Side chains at the interface of a minibinder and a plasmid stabilization protein

The target was a plasmid stabilization protein from Bacteroidota. Its site combined a strand near the N-terminus with a helical surface rich in acidic residues, among which lay alanines and aromatic side chains.

Target sequence: MVSRKIVIKQTVAESIAEVSWYLESEGLPATAEKFADDVYDFIERLGDNRKRYKTCREPQRTLMGYKCISYKKKYTIVFIELDAEIIICEFIPSKMIHW

Starting minibinder, 94 residues: RSNMEIELEFNFKGSPEKRAALDALAERMRELLAEDGIKISQENAAVFVSSLGQRLFPDSDGNFDPSEITEEDLERQVAIVKDSRRRVPALFQV

This is the structural model for those sequences.
């Protein structure tokens, strides 16, 4: 099975860490740790060449060639698919995207 | 997560005077990380400071004033860098 390399922009890593920090501040340290690990595991699985991903419905991101995928029905991961890699560009609450 | 890496992108458009202040914060970040045995280059520290500034001042488009970044802000960015290193070890591989 061929898997594409995953390249994550540092701002995405920062976004994930901020959600985890928020969960810790709410008294949920075990949840915070699991949340971040689960997100990175999900991102790693996007590299599977057999998976099909939807373009973003939001016009500007669609025009730029971005793909969007929902995470836990609460966040959207925005990424670019290339021949040998997937570039993870954004990790944001889905409600912040104007579809 | 052996097939995963974090892309560092420097984004700062301030004057040379502001760039010197950014570099001072980067050196401070290197000192804080070194206390935990983590070594990064000045260039990579500057990237993390630039992304912190962009996050704190999103309307600046890279033209923020580093003197407005507090030590508390910088310590939080250090924590984020440590978290990222733990989860994507290739970030700081020698």

In the starting model, the binder's first strand paired with the target's strand, backbone to backbone. Its second helix reached target E14 and E18, while its third helix ran past target A17 and W21 toward E33, D37 and Y40. All structures and all effects on binding described here came from computation, and none was measured. Each trial made one or more swaps in the working design, meaning the best binder so far, and was judged against it.

Trial 1 made the swaps E7D/R55S, which were predicted to be deleterious. On the binder's strand, D7 kept the backbone hydrogen bonds to target I8 and Q10. In the second helix, however, serine gave up the salt bridges that R55 had formed with target E14 and E18. Removing a long, positive side chain from this acidic patch seemed the likelier cause, although the swaps were not separated.

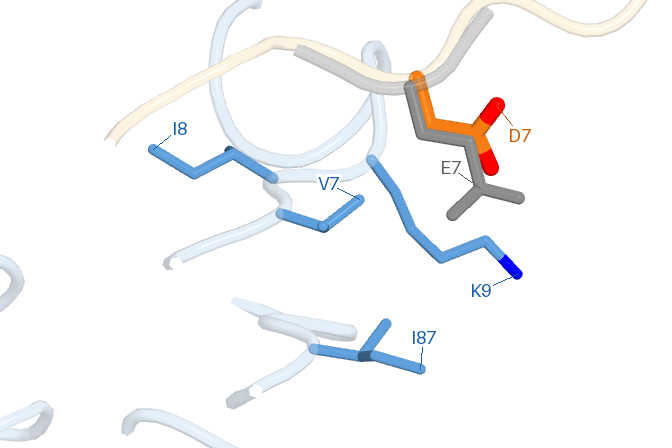
E7D near target V7, I8 and K9, with the old side chain in gray, the new one in orange and target residues in blue. These views use one predicted model apiece and draw its polar contacts as dashes; a bond that most other predictions lack is treated as absent in the text.

In trial 2, R76K was predicted to be neutral. Lysine lay against target W21, as arginine had at this third-helix position, and added a salt bridge to target E18. Either long, positive side chain appeared to serve, and the working design kept R76.

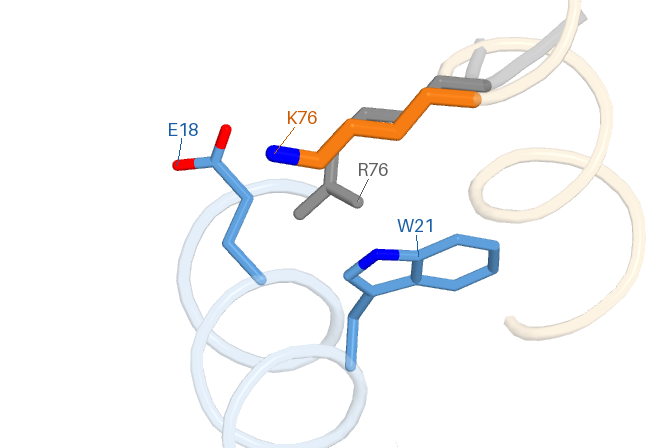
R76K beside target E18 and W21.

For R1M, in trial 3, the prediction was also neutral. The binder's first residue had formed salt bridges with target D37 and D41 and rested on Y40, whereas methionine found no lasting partner. Chain ends are often mobile and exposed, which may explain why those contacts counted for little.

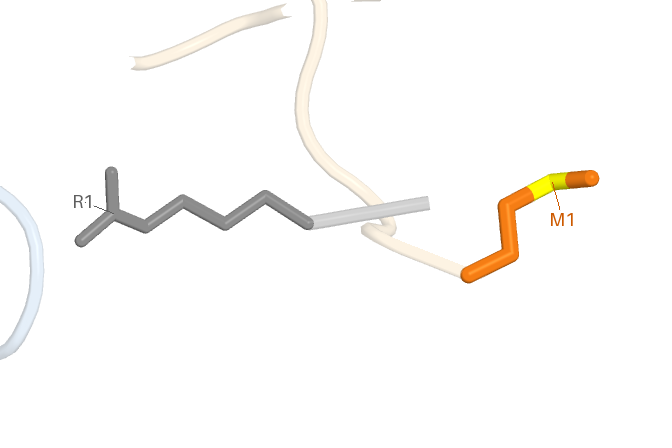
R1M, with the old binder overlaid on the new pose and no target residue near enough to draw.

Trial 4 combined M4G/F48R and was predicted to be strongly deleterious. Binder M4 had reached from the strand into a largely nonpolar patch formed by target I6, I8, Y40 and E44, while F48, in the second helix, only grazed target E14. The variant could not be placed reliably on the target. Glycine removes packing and tends to loosen a strand, and arginine puts charge where a ring had been, so either swap could have been responsible.

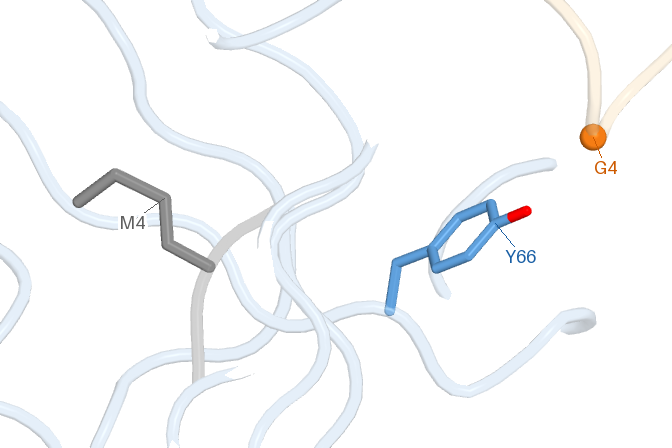
M4G with target Y66, the old binder overlaid on the new pose.

Trial 5 tested V47S, a swap predicted to be beneficial. Valine, in the second helix, had scarcely reached target Q10, but S47 formed a hydrogen bond to it through its own backbone. Binder I6 shifted from target Q10 to A13, and binder I80 and D83 gained packing against target E18 and A17, respectively. The smaller side chain may have let the binder settle more closely. V47S entered the working design.

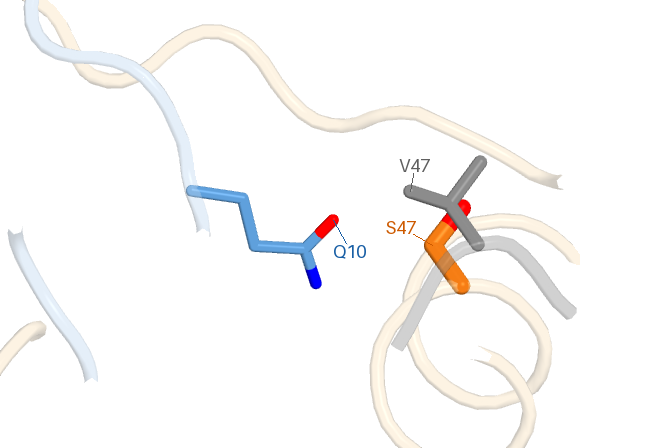
V47S beside target Q10.

The swaps of trial 6, R1N/R87I, were predicted to be strongly deleterious. N1 lost the terminal arginine's contacts. At the end of the third helix, I87 still touched target Y40 but lacked arginine's packing on target A36 and its salt bridges to E33 and D37. Binder M4 and V88 also came away from Y40. The earlier tolerance of R1M pointed toward position 87 as the main cause, without proving it.

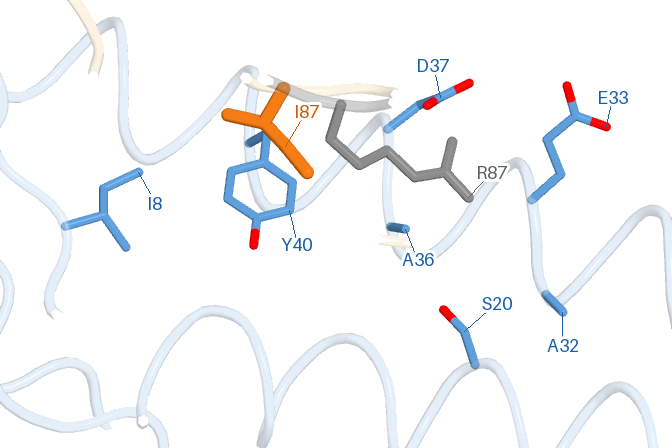
R87I among target E33, A36, D37 and Y40.

In trial 7, N3I/R76L was likewise predicted to be strongly deleterious. Binder N3, just before the strand, had hydrogen bonded to the backbone of target R4 and I6, and R76 by then engaged target E18 as well as W21. No dependable model of the new complex emerged. Both swaps removed polar groups that had partners, but their effects could not be told apart.

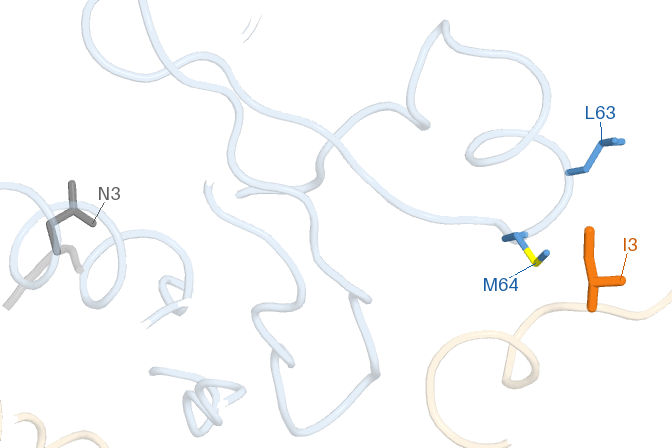
N3I with target L63 and M64, the old binder overlaid on the new pose.

Trial 8 introduced N3E/D83Y, with a deleterious predicted effect. In the third helix, D83 had touched only target A17, whereas tyrosine also covered S20, A32, E33 and A36 and hydrogen bonded to E24. Meanwhile binder E3 kept only its backbone pairing with target I6, and binder R1 let go of target D37 and Y40. Losses near the N-terminus may have outweighed the gains, or the ring may have been too bulky for its position.

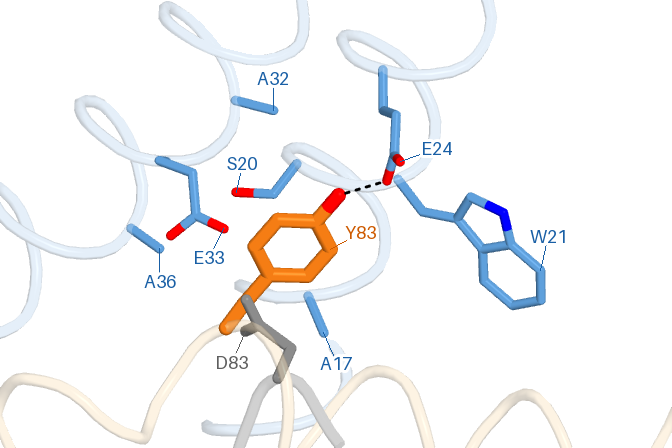
D83Y among target A17, S20, E24, E33 and A36.

For trial 9, R87Y/V88F was predicted to be beneficial. Y87 gave up arginine's salt bridges but lay across target A36, D37 and Y40, with hydrogen bonds to D37. In the following loop, F88 kept valine's contact with target Y40 and extended to target I8. Broad rings plausibly covered this partly nonpolar surface better than the old side chains. Both swaps were carried forward and shared the credit.

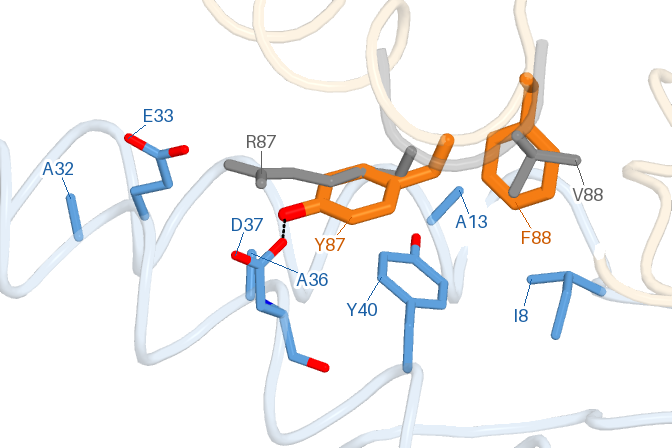
R87Y/V88F with target I8, A36, D37 and Y40.

E9Q, in trial 10, was predicted to be neutral. This binder loop residue bonded to target Q10 through its backbone both before and after the swap, an interaction that needs no particular side-chain charge. The working design kept E9.

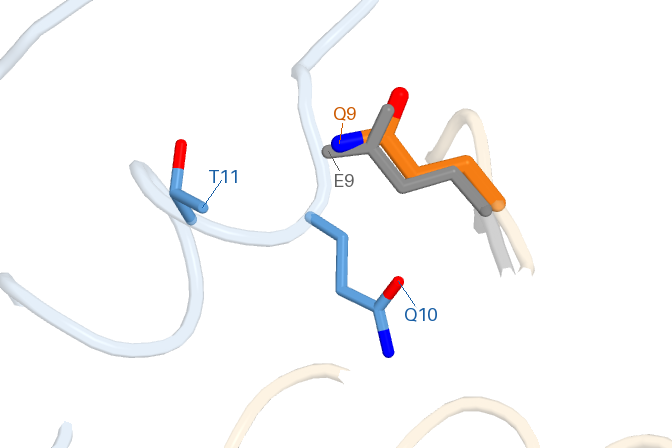
E9Q near target Q10 and T11.

Trial 11 made the single swap F48Y, and the prediction was strongly deleterious. Binder F48 had been resting against target E14, and with tyrosine the binder's placement became uncertain. The only addition was a hydroxyl, which suggested a snug environment, possibly within the binder's own fold, with no room or partner for it. The modest target contact alone did not explain so large an effect.

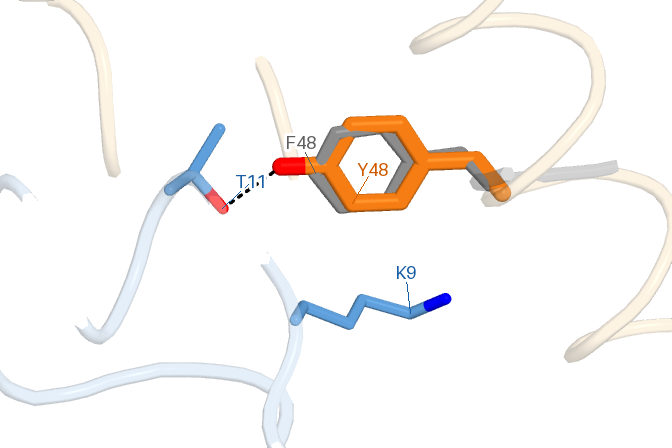
F48Y with target K9 and T11, the old binder overlaid on the new pose.

In trial 12, the third-helix swaps A79E/R86E were predicted to be neutral and were not kept. E79 touched target W21, as alanine had. E86 replaced salt bridges to target E33 and D37 with a negative charge close to those same acids. Such an arrangement would normally be unfavorable, so the contacts did not account for the result.

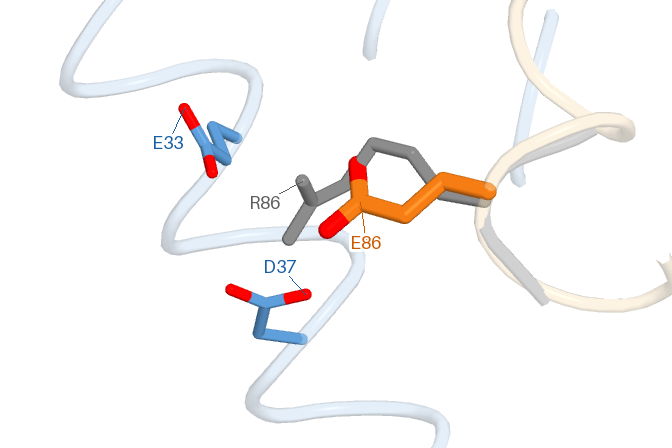
R86E beside target E33 and D37.

Trial 13 paired F48I/R55K, a combination predicted to be strongly deleterious. I48 lost the ring's contact with target E14 and merely brushed target Q10. K55 formed a salt bridge with target E18, where arginine had paired with E14. Given the result for F48Y, losing phenylalanine was the more plausible cause, though lysine may have contributed.

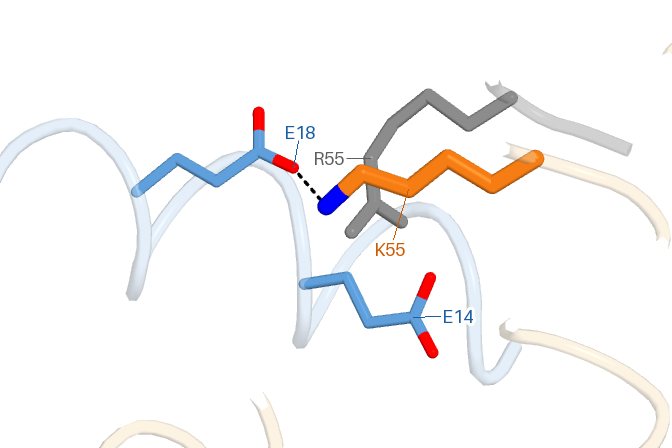
R55K beside target E14 and E18.

Y87L, tested alone in trial 14, was predicted to be deleterious. Leucine retained packing on target Y40 but lost A36 and all contact with D37, and binder F88 slipped off target I8. Being hydrophobic was apparently not enough at position 87. The missing feature could have been the ring, its hydroxyl or both.

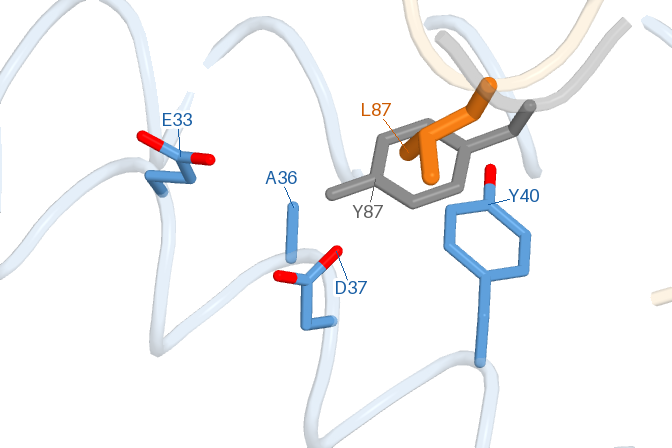
Y87L with target E33, A36, D37 and Y40.

Trial 15 brought in D83I/S84I, and the predicted effect was beneficial. D83 had touched target A17 while holding its charge near target E24, whereas I83 packed against target A17, S20 and W21. S84 had hardly reached the surface, but I84 sat on target A13 and E14. Binder R86 also turned from target E33 and D37 to E24. The isoleucines probably filled the space above the small alanines, with relief of charge repulsion as a further gain. The pair joined the working design, their separate contributions unknown.

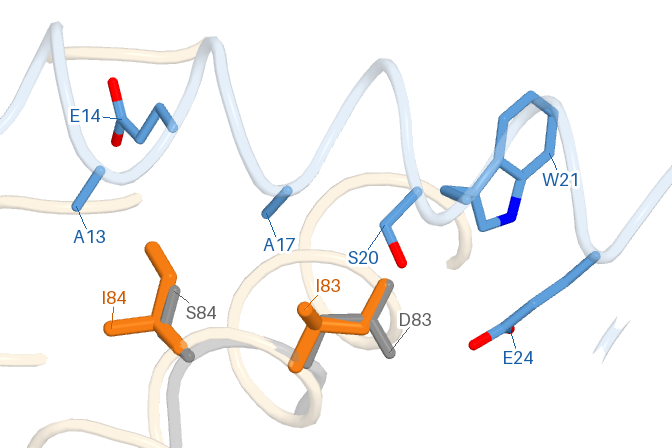
D83I/S84I with target A13, E14, A17, S20, W21 and E24.

In trial 16, Y87F was predicted to be neutral. Phenylalanine preserved the packing on target A36, D37 and Y40 without tyrosine's hydrogen bonds, while binder R86 returned to target E33 and D37. Set beside Y87L, this suggested that the ring mattered more than the hydroxyl. Y87 stayed.

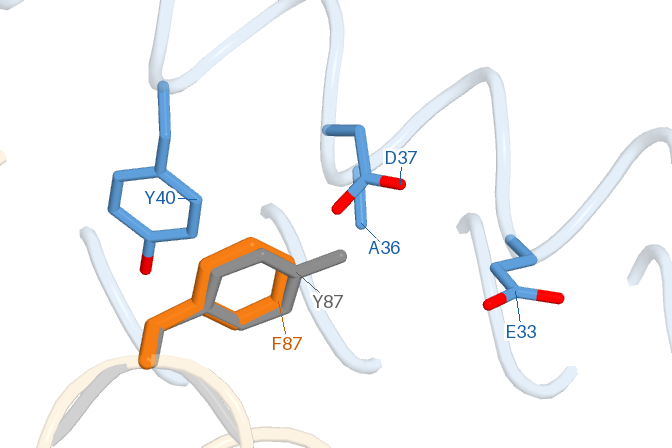
Y87F with target E33, A36, D37 and Y40.

The prediction for trial 17, I6M/E9D, was neutral as well. On the binder's strand, methionine covered target Q10 and A13 just as isoleucine had, and D9 kept the backbone bond to Q10. These conservative swaps reproduced the existing contacts and were not adopted.

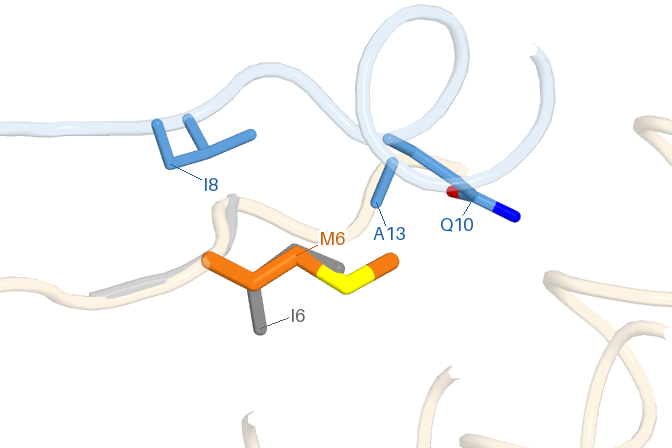
Binder swap I6M near target I8, Q10 and A13.

Trial 18 tried E9G/F88Y, which was predicted to be neutral and left the working design unchanged. Even glycine maintained the backbone bond to target Q10. Y88 lost contact with target I8 but stayed on target Y40 and hydrogen bonded to it, perhaps an even exchange.

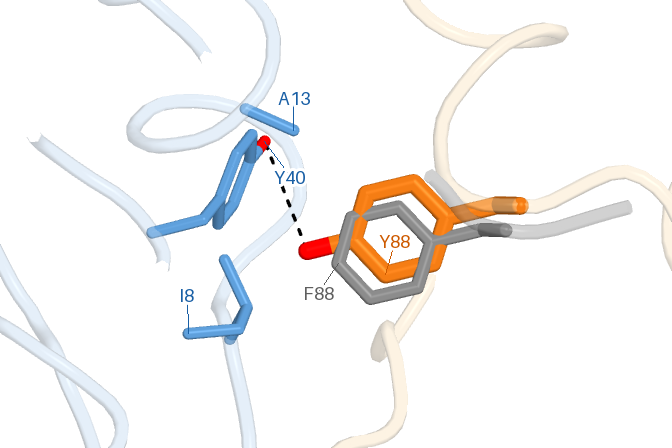
F88Y near target I8, A13 and Y40.

In trial 19, E5Q/R55Q was predicted to be neutral. Binder Q5 lost the salt bridge to target K5 but kept its strand pairing and its packing on target K5 and V7. Q55 replaced the salt bridge to target E14 with a hydrogen bond. Glutamine seemed to preserve enough reach and polarity to make the charges dispensable, and neither swap was kept.

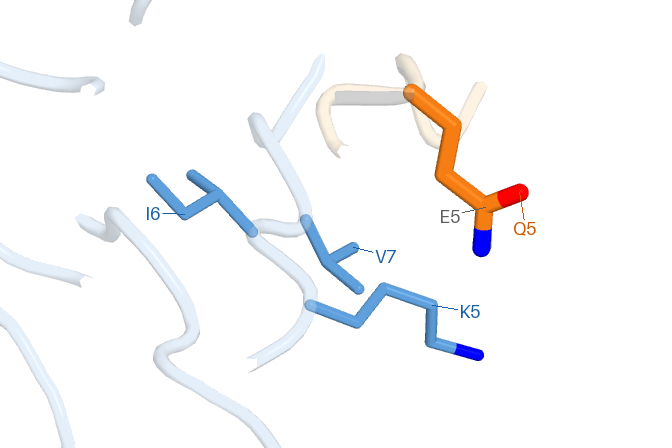
E5Q beside target K5, I6 and V7.

The best design overall was the one from trial 15. It carried V47S/D83I/S84I/R87Y/V88F, was predicted to bind far better than the start, and had a confidently modelled interface.

Final sequence: RSNMEIELEFNFKGSPEKRAALDALAERMRELLAEDGIKISQENAASFVSSLGQRLFPDSDGNFDPSEITEEDLERQVAIVKIIRRYFPALFQV

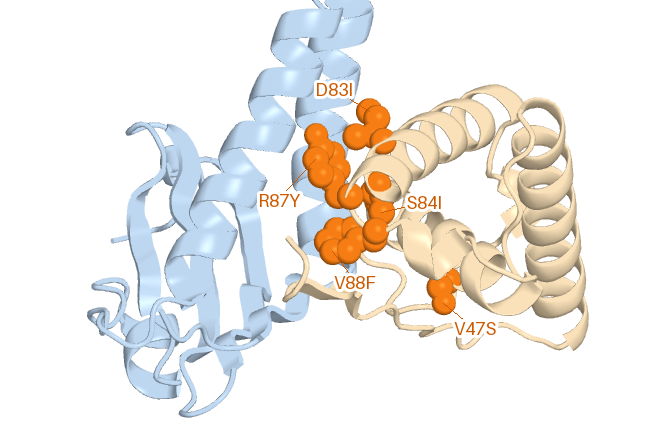
The whole final complex, with the target in pale blue, the binder in pale orange and side chains that differ from the start as orange spheres.

Taken together, the predictions favored a binder that paired with the target's strand and laid nonpolar side chains across its helices. Binder positions 3, 5 and 7 supplied the backbone pairing, with M4 tucked between the target's strand and Y40. On the third helix, isoleucines at 83 and 84, tested only together, joined I80 over the surface around target A13 and A17. Position 87 did best with tyrosine or phenylalanine against target A36, D37 and Y40, and either ring served at 88. In the second helix, serine was preferred to valine at 47, and phenylalanine was favored at 48.

Despite the acidic site, individual salt bridges often mattered little in the predictions, and those from binder positions 1, 5 and 86 could be given up. The favored designs did keep a long polar residue at 55 facing target E14, and arginine or lysine served at 76 beside target W21. The clearest things to avoid were replacing F48, since every variant that did so fared far worse, and putting a branched aliphatic residue at 87. Glycine at 4, isoleucine or glutamate at 3, serine at 55, leucine at 76 and tyrosine at 83 also warranted caution, although each was disfavored only as part of a pair.